Editing a minibinder against a bacterial DUF3568 family protein

Target, a bacterial DUF3568 family protein: MPKKTFIALALLSVLVTATGCDTSLQVGDKVMGIQSGSFFFTDGTLRTQYKGASFDKTWEACEKTLKDMKALNIVKQKKISSGTMEAVMEGENVTITVEYVERDLTMVAVRIGVSGNNFASSLVHKKVKENLMKR

Starting binder: DPLQDKIEDLVKEFQELAKKKGLAGLITISIEKDGKLLIKSNDDGSFMAMNLNDDSEKETAIAILKIMIKALQ

A model of the two together, with the target as the first chain:
């Protein structure tokens, strides 16, 4: 699979494949095809923006998610408008970054494992949203 | 091979849980003919293949599968 196709497409996508590269192209400015528009995956980290969610409420939802998943050794570094949580799950390092974007718009980034796993990360995002949006 | 057996069991467990959660058509996990673990999202066409060539890679796959199961629960 040529690297140029990877770049031209997108930049963004997970194209990890033995061969059958599904090169639906992601172009430049944002994650577009592969990640459902609002998600993008770079450097093994899966990021998206949570609409309608304040920084503090999103931070609390991330904490609850790590606790619900029985994460170990949770280390938190919270600042005024950003913060990180680092933990271990099943022997894998997990990092969640939360950043204020604007009122009621918060960015969440999830990394699982040394090289990152977009599928495990997408499921963690799903659980964070569940904790945030419900009760 | 006990690690391979564990991986197969976890794949089945994930598939059953995803089905109960209504996600069976959206996220699929399979073991390919060449022995790789394939994880695919049918929503956006993304996928990941994990090599299972040695015990270290198998242990990583086991850990990832367990994390994914926990996230669905």
């Amino acid at each position: 699979m040529p690297k140029k196709t990877f770049i031209a497409l997108a930049l963004l996508s997970v194209l990890v494949t033995a061969t059958g590269c599904d090169t639906s192209l992601q172009v430049g400015d944002k994650v577009m095809g592969i990640q459902s528009g609002s998600f993008f995956f770079t450097d093994g980290t899966l990021r998206t923006q949570y609409k309608g969610a304040s920084f503090d409420k999103t931070w609390e939802a991330c904490e609850k998610t790590l606790k619900d998943m029985k994460a170990l050794n949770i280390v938190k570094q919270k600042k005024i408008s950003s913060g990180t949580m680092e933990a271990v799950m099943e022997g894998e390092n997990v990092t969640i970054t939360v950043e204020y974007v604007e009122r009621d718009l918060t960015m969440v980034a999830v990394r699982i494992g040394v090289s990152g796993n977009n599928f495990a990360s997408s499921l963690v995002h799903k659980k964070v949203k569940e904790n945030l949006m419900k009760r | 091979d006990p690690l391979q057996d564990k991986i197969e069991d976890l794949v089945k467990e994930f598939q059953e849980l995803a089905k109960k959660k209504g996600l069976a058509g959206l996220i699929t996990i399979s073991i390919e003919k060449d022995g790789k673990l394939l994880i695919k999202s049918n929503d956006d066409g993304s996928f990941m293949a994990m090599n299972l060539n040695d015990d270290s890679e198998k242990e990583t796959a086991i850990a990832i599968l367990k994390i994914m199961i926990k996230a669905l629960q």

All structures and binding outcomes here are predicted from modeled complexes rather than measured.

Problem: The first mutant changes binder alanine 71 to tyrosine, on helix 2, where alanine rests against target Met69 and Leu123. Does this raise predicted binding?

Solution: It doesn't; it lowers it. The model finds no reliable pose, probably because the ring is too bulky here. The starting binder remains the template, the best design so far and the base for each edit.

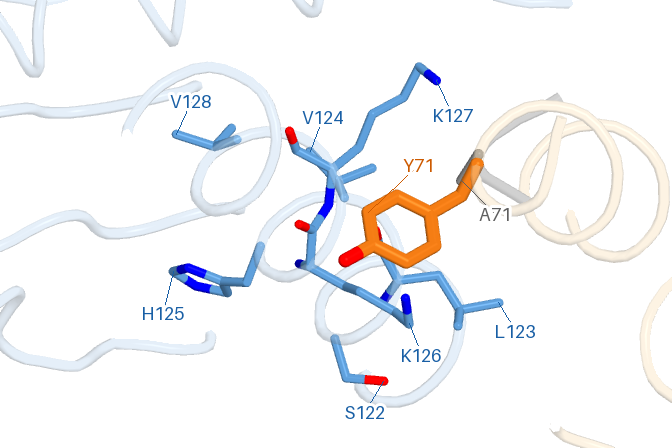
Alanine 71 to tyrosine near target Leu123, with the old side chain gray, the new one orange and target residues blue. Each close-up shows one of several predicted models, with close polar atoms joined by dashes; the text goes by what most predictions agree on, which may be fewer bonds.

Problem: Loop aspartate 44, which grazes target Ser36, goes to glutamate. Is the binder predicted to become less sticky?

Solution: No, about equally sticky. Glu44 hydrogen-bonds to Ser36, apparently to little benefit, and the template stays.

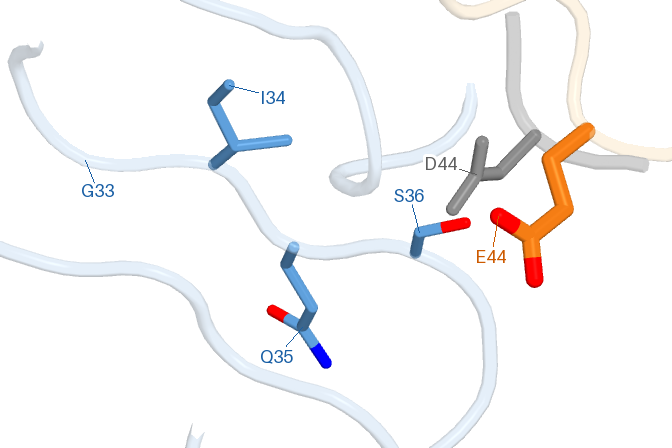
Aspartate 44 to glutamate near target Gln35 and Ser36.

Problem: On strand 1, isoleucine 27 leans on target Leu123. Is isoleucine 27 to phenylalanine a predicted improvement?

Solution: Yes, and it becomes the template. The pose shifts and binder Leu72 slips off Leu123, but the ring reaches both Leu123 and target Phe119, likely covering this hydrophobic patch better.

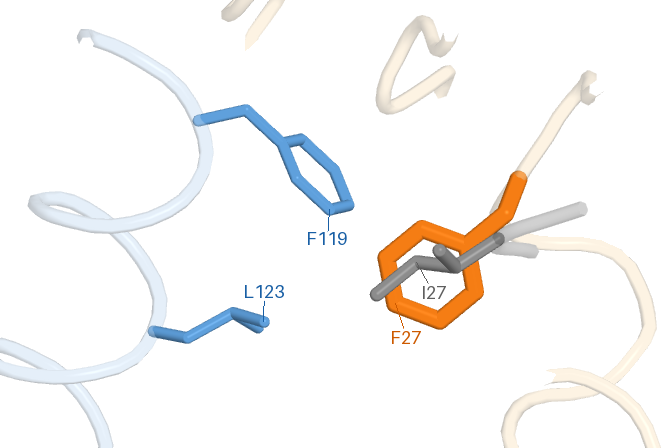
Isoleucine 27 to phenylalanine beside target Phe119 and Leu123.

Problem: Isoleucine 39, on strand 2, sits against target Phe119. Does isoleucine 39 to arginine gain or lose predicted affinity?

Solution: It loses affinity and is dropped. Arg39 makes no lasting contact, and binder Ser41 also leaves Phe119 as the pose moves. A charge probably suits this greasy spot poorly.

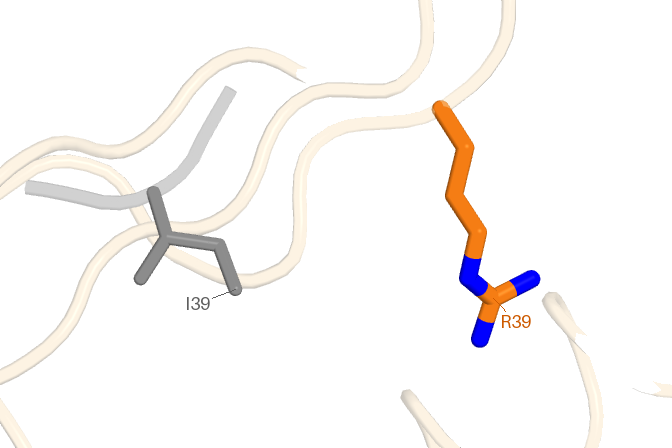
Isoleucine 39 to arginine, with no target residue near enough to draw.

Problem: On helix 2, isoleucine 67 nestles among target Met89, Glu90, Glu92 and Ile112. Does isoleucine 67 to leucine raise predicted binding?

Solution: It doesn't; it lowers it sharply, leaving no dependable pose. The two are isomers, so this site probably needs isoleucine's particular branching. Ile67 stays.

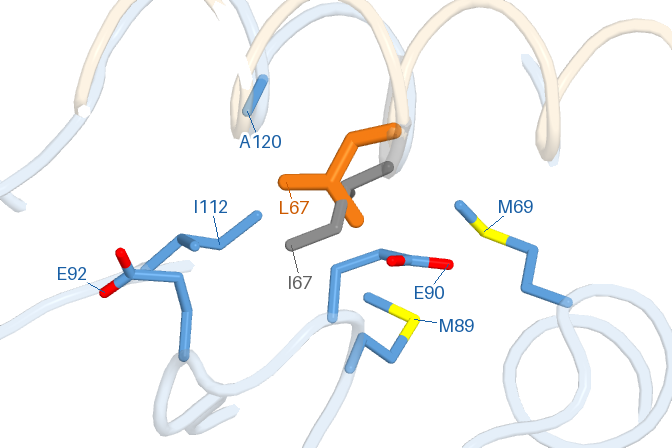
Isoleucine 67 to leucine among target Met89, Glu90, Glu92 and Ile112.

Problem: This mutant combines phenylalanine 27 to isoleucine, phenylalanine 47 to valine and leucine 72 to methionine. Phe27 contacts target Phe119 and Leu123, Phe47 on strand 3 brushes Phe119, and Leu72 on helix 2 brushes Leu123. Does predicted stickiness fall?

Solution: No, it is about equal, so the template stays. In a shifted pose, Ile27 keeps only Leu123, Val47 still brushes Phe119, and Met72 settles onto Leu123. Gains and losses may cancel.

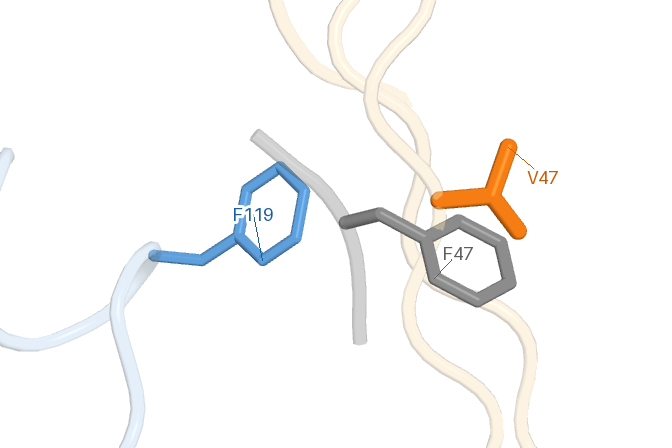
Phenylalanine 47 to valine near target Phe119.

Problem: Methionine 68, on helix 2, presses on target Phe119, Ala120 and Leu123. Is methionine 68 to serine a predicted improvement?

Solution: Yes, a large one, and it is carried forward. Serine only skims those residues, but the binder resettles. Its Asp43 forms a salt bridge with target Lys126, and its Asp44 hydrogen-bonds to target Ser122 and, through the backbone, Ser36. Methionine's bulk may have prevented this fit.

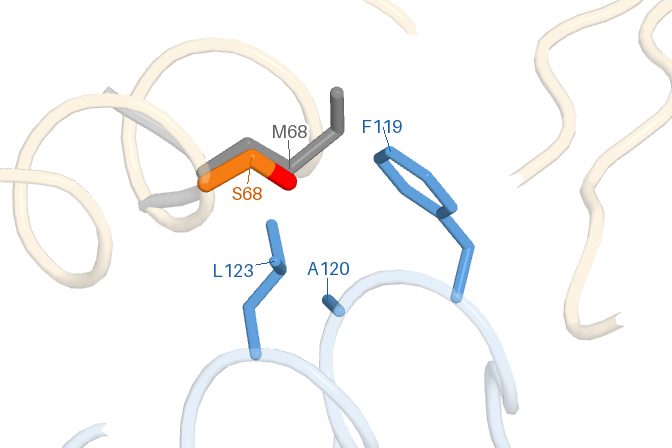
Methionine 68 to serine facing target Phe119, Ala120 and Leu123.

Problem: On the same helix, isoleucine 64 touches target Asn117. Does isoleucine 64 to methionine gain or lose predicted affinity?

Solution: It gains affinity and becomes the template. Met64 keeps Asn117 and adds target Glu92 and Ile112, likely thanks to its longer, flexible chain. Binder Met48 picks up Asn117, while Asp44 gives up its backbone bond to target Ser36.

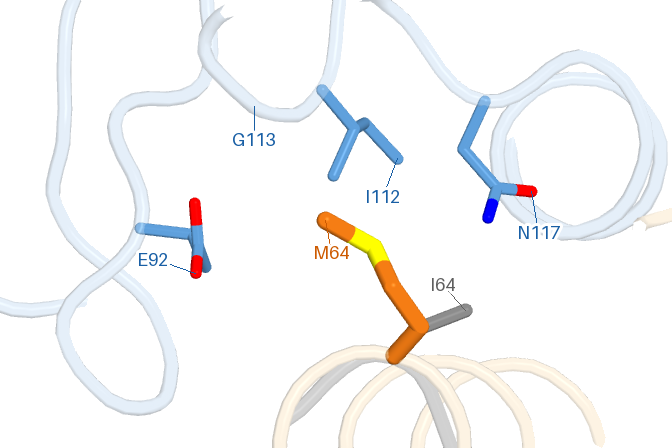
Isoleucine 64 to methionine near target Glu92, Ile112 and Asn117.

Problem: The strands take isoleucine 29 to valine, isoleucine 39 to methionine and methionine 48 to glutamate. Ile29 has no stable contact, Ile39 meets target Phe119, and Met48 meets target Asn117 and Phe119. Does this raise predicted binding?

Solution: It does, and all three enter the template. Val29 and Met39 lie against Phe119, while Glu48 keeps Asn117 and hydrogen-bonds to the target's Asn118 backbone. The pose shifts, bringing binder Leu23 and Phe27 onto target Lys126 and bonding binder Ser41 to target Ser122. Binder Asp43 and Asp44 lose salt bridges to Lys126, and Phe47 loses a backbone bond to Asn118. Better packing may outweigh those losses, but no single edit can be credited.

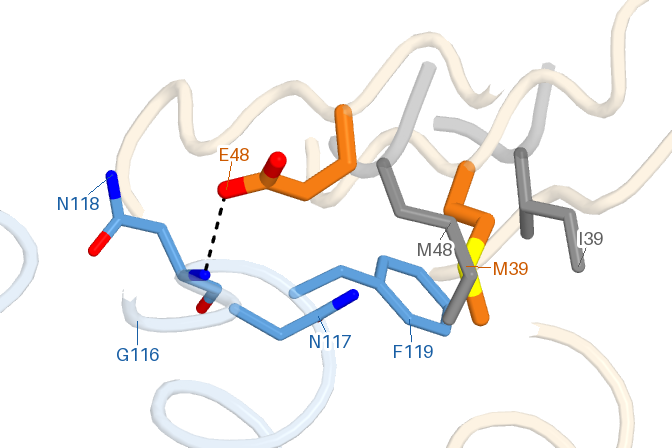
Methionine 48 to glutamate and isoleucine 39 to methionine near target Asn117, Asn118 and Phe119.

Problem: Next come lysine 21 to arginine, threonine 28 to glutamine and aspartate 43 to glutamate. Lys21 on helix 1 holds no steady contact, Thr28 on strand 1 grazes target Phe119, and loop Asp43 grazes target Ser122 and Lys129. Is the modeled binder less sticky?

Solution: No, about equally sticky, and the edits are dropped. Arg21 pairs with target Glu130, Glu43 pairs with Lys129, and Gln28 still grazes Phe119. Binder Gln73 adds a backbone hydrogen bond to target Lys127. Competition from water may make these polar links worth little.

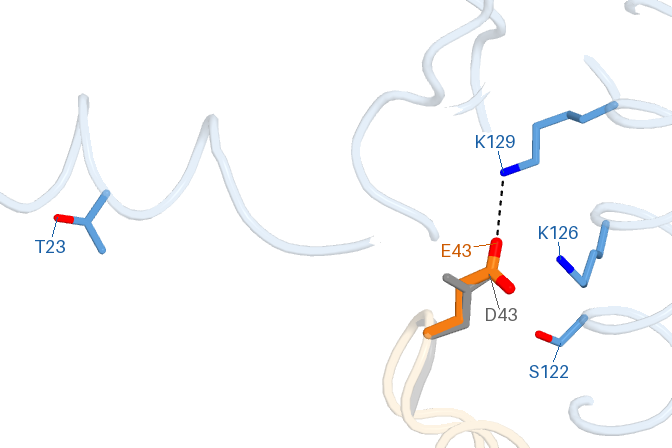
Aspartate 43 to glutamate near target Ser122, Lys126 and Lys129.

Problem: Aspartate 43 to glutamate now joins glutamine 15 to arginine and lysine 70 to arginine. Gln15 on helix 1 has no regular partner, while Lys70 on helix 2 lies on target Met69 and forms a salt bridge with target Glu90. Is this a predicted improvement?

Solution: No, a severe regression with no trustworthy pose, so the template stays. Glu43 was tolerated in the previous mutant, which casts suspicion on the arginines without isolating either.

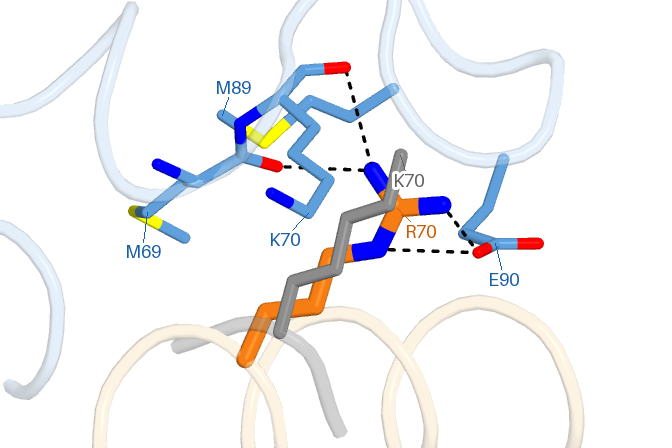
Lysine 70 to arginine beside target Met69 and Glu90.

Problem: Methionine 50, on strand 3, only just reaches target Asn117. Does methionine 50 to alanine gain or lose predicted affinity?

Solution: It loses a great deal, with no convincing pose, and is discarded. So faint a contact doesn't explain this; Met50 may support the binder's own fold.

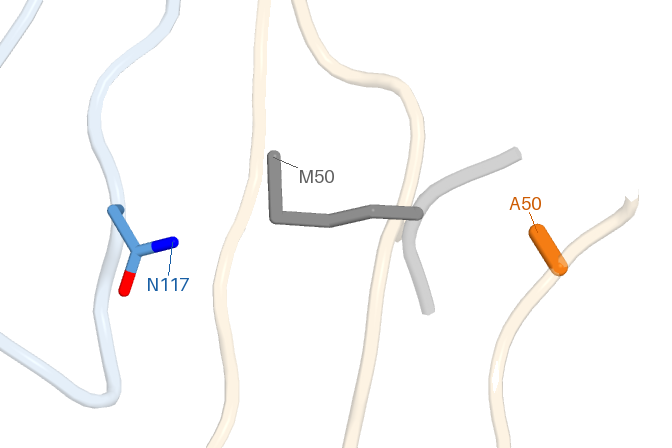
Methionine 50 to alanine near target Asn117.

Problem: This mutant has phenylalanine 14 to valine, serine 46 to alanine and lysine 70 to tyrosine. Phe14 on helix 1 covers target Phe119 and Leu123. Ser46 on strand 3 touches target Phe41 and Asn118, hydrogen-bonding to the latter's backbone, and Lys70 holds target Met69 and Glu90. Does predicted binding rise?

Solution: It doesn't; it falls, and the template stays. Val14 loses contact, Ala46 only rests on Asn118, and Tyr70 lies on target Met69 and Met89 without the salt bridge. Binder Ser41, Asp43 and Asp44 form polar links to target Lys126, while Leu23 leaves it and the hydrogen bonds to target Ser122 disappear. The new links seem not to cover the losses.

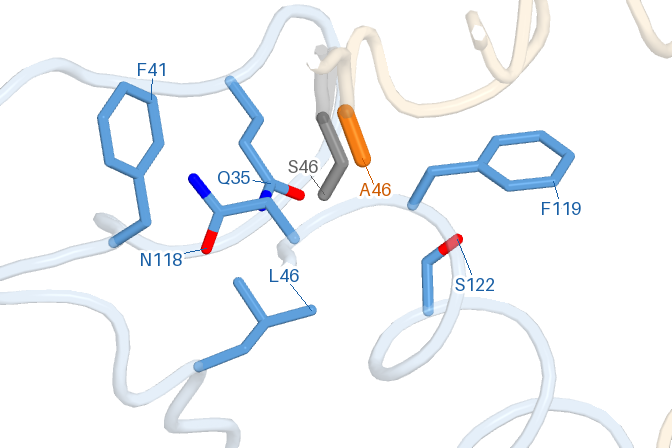
Serine 46 to alanine near target Phe41, Asn118 and Phe119.

Problem: Consider leucine 23 to phenylalanine, serine 41 to glutamate and leucine 72 to phenylalanine. Loop Leu23 rests on target Lys126, Ser41 on strand 2 hydrogen-bonds to target Ser122, and Leu72 skims target Leu123. Is the binder predicted to be less sticky?

Solution: Yes, much less, and the edits are dropped. Glu41 keeps the Ser122 bond, touches target Phe119 and pairs with Lys126, while Phe72 meets Leu123. But the pose moves, Phe23 has no lasting contact, binder Phe27 leaves Lys126 and Asp44 leaves Ser122. The larger side chains may together unseat the binder.

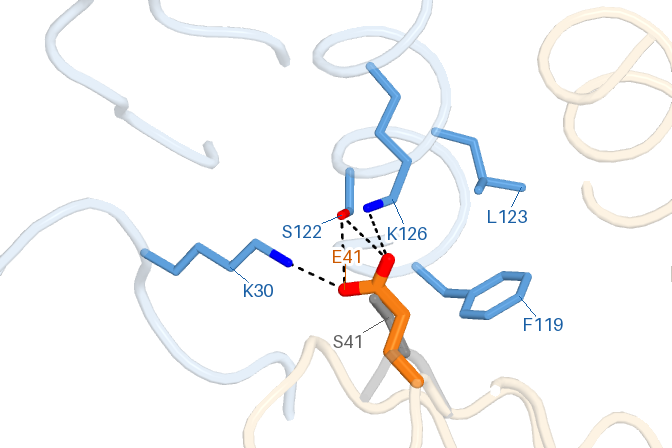
Serine 41 to glutamate near target Phe119, Ser122 and Lys126.

Problem: Lysine 70 to tyrosine now appears alone, replacing the partner of target Met69 and Glu90. Is it a predicted improvement?

Solution: No, a large regression without a credible pose, so Lys70 stays. Tyrosine cannot form the salt bridge, though the arginine-bearing mutant hints that shape may matter too. Why tyrosine does less harm alongside Val14 and Ala46 is unclear.

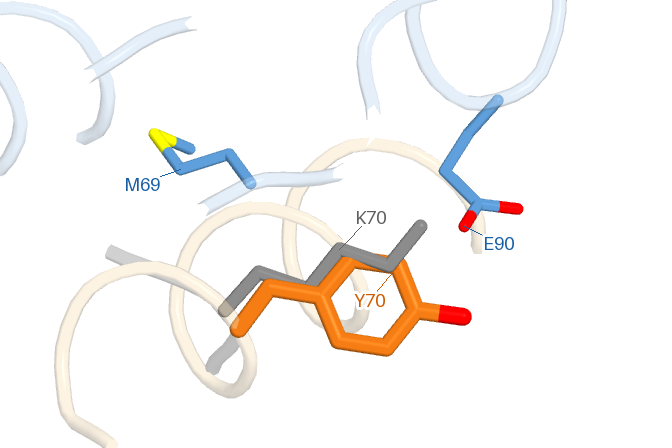
Lysine 70 to tyrosine beside target Met69 and Glu90.

Problem: Serine 46 to alanine also appears alone, at the contact with target Phe41 and Asn118. Does it gain or lose predicted affinity?

Solution: Neither; it is essentially unchanged, and the template stays. Ala46 touches both residues without the hydrogen bond, which therefore looks dispensable. Binder Lys70 also slips off target Met69.

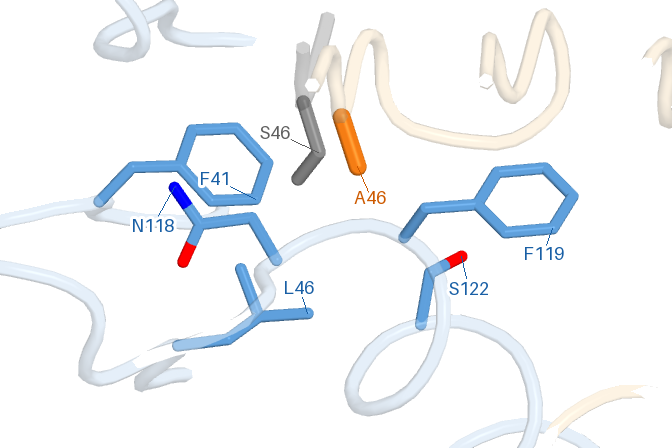
Serine 46 to alanine beside target Phe41 and Asn118.

The best design carries Phe27, Val29, Met39, Glu48, Met64 and Ser68. It has a confidently modeled interface and is predicted to bind far better than the start.

Final binder: DPLQDKIEDLVKEFQELAKKKGLAGLFTVSIEKDGKLLMKSNDDGSFEAMNLNDDSEKETAIAMLKISIKALQ

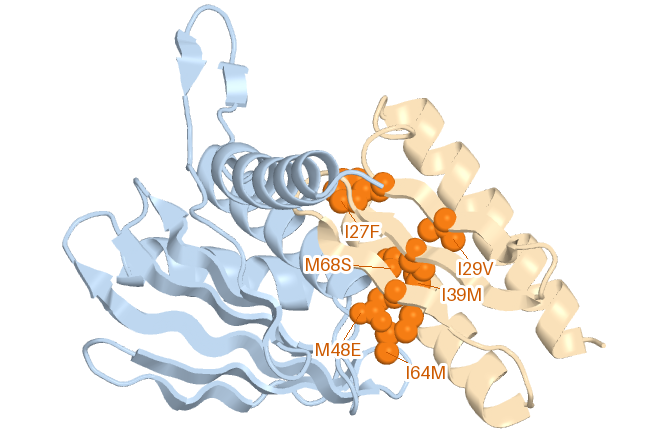
The final complex, with the target pale blue, the binder pale orange and side chains changed from the start as orange spheres.

The predictions favor hydrophobic side chains at binder positions 14, 27, 29 and 39, around the target's Phe119 and Leu123 patch. On helix 2, they favor methionine at 64 and isoleucine at 67 against target Glu92 and Ile112, lysine at 70 opposite target Glu90, and small residues at 68 and 71. In the best model, binder Ser41 and Asp44 hydrogen-bond to target Ser122, and Glu48 to the target's Asn118 backbone.

They disfavor arginine at 39, leucine at 67, tyrosine at 70 or 71, and trimming Met50 to alanine. Extra salt bridges and hydrogen bonds do not reliably help; this target seems to reward a well-seated shape more.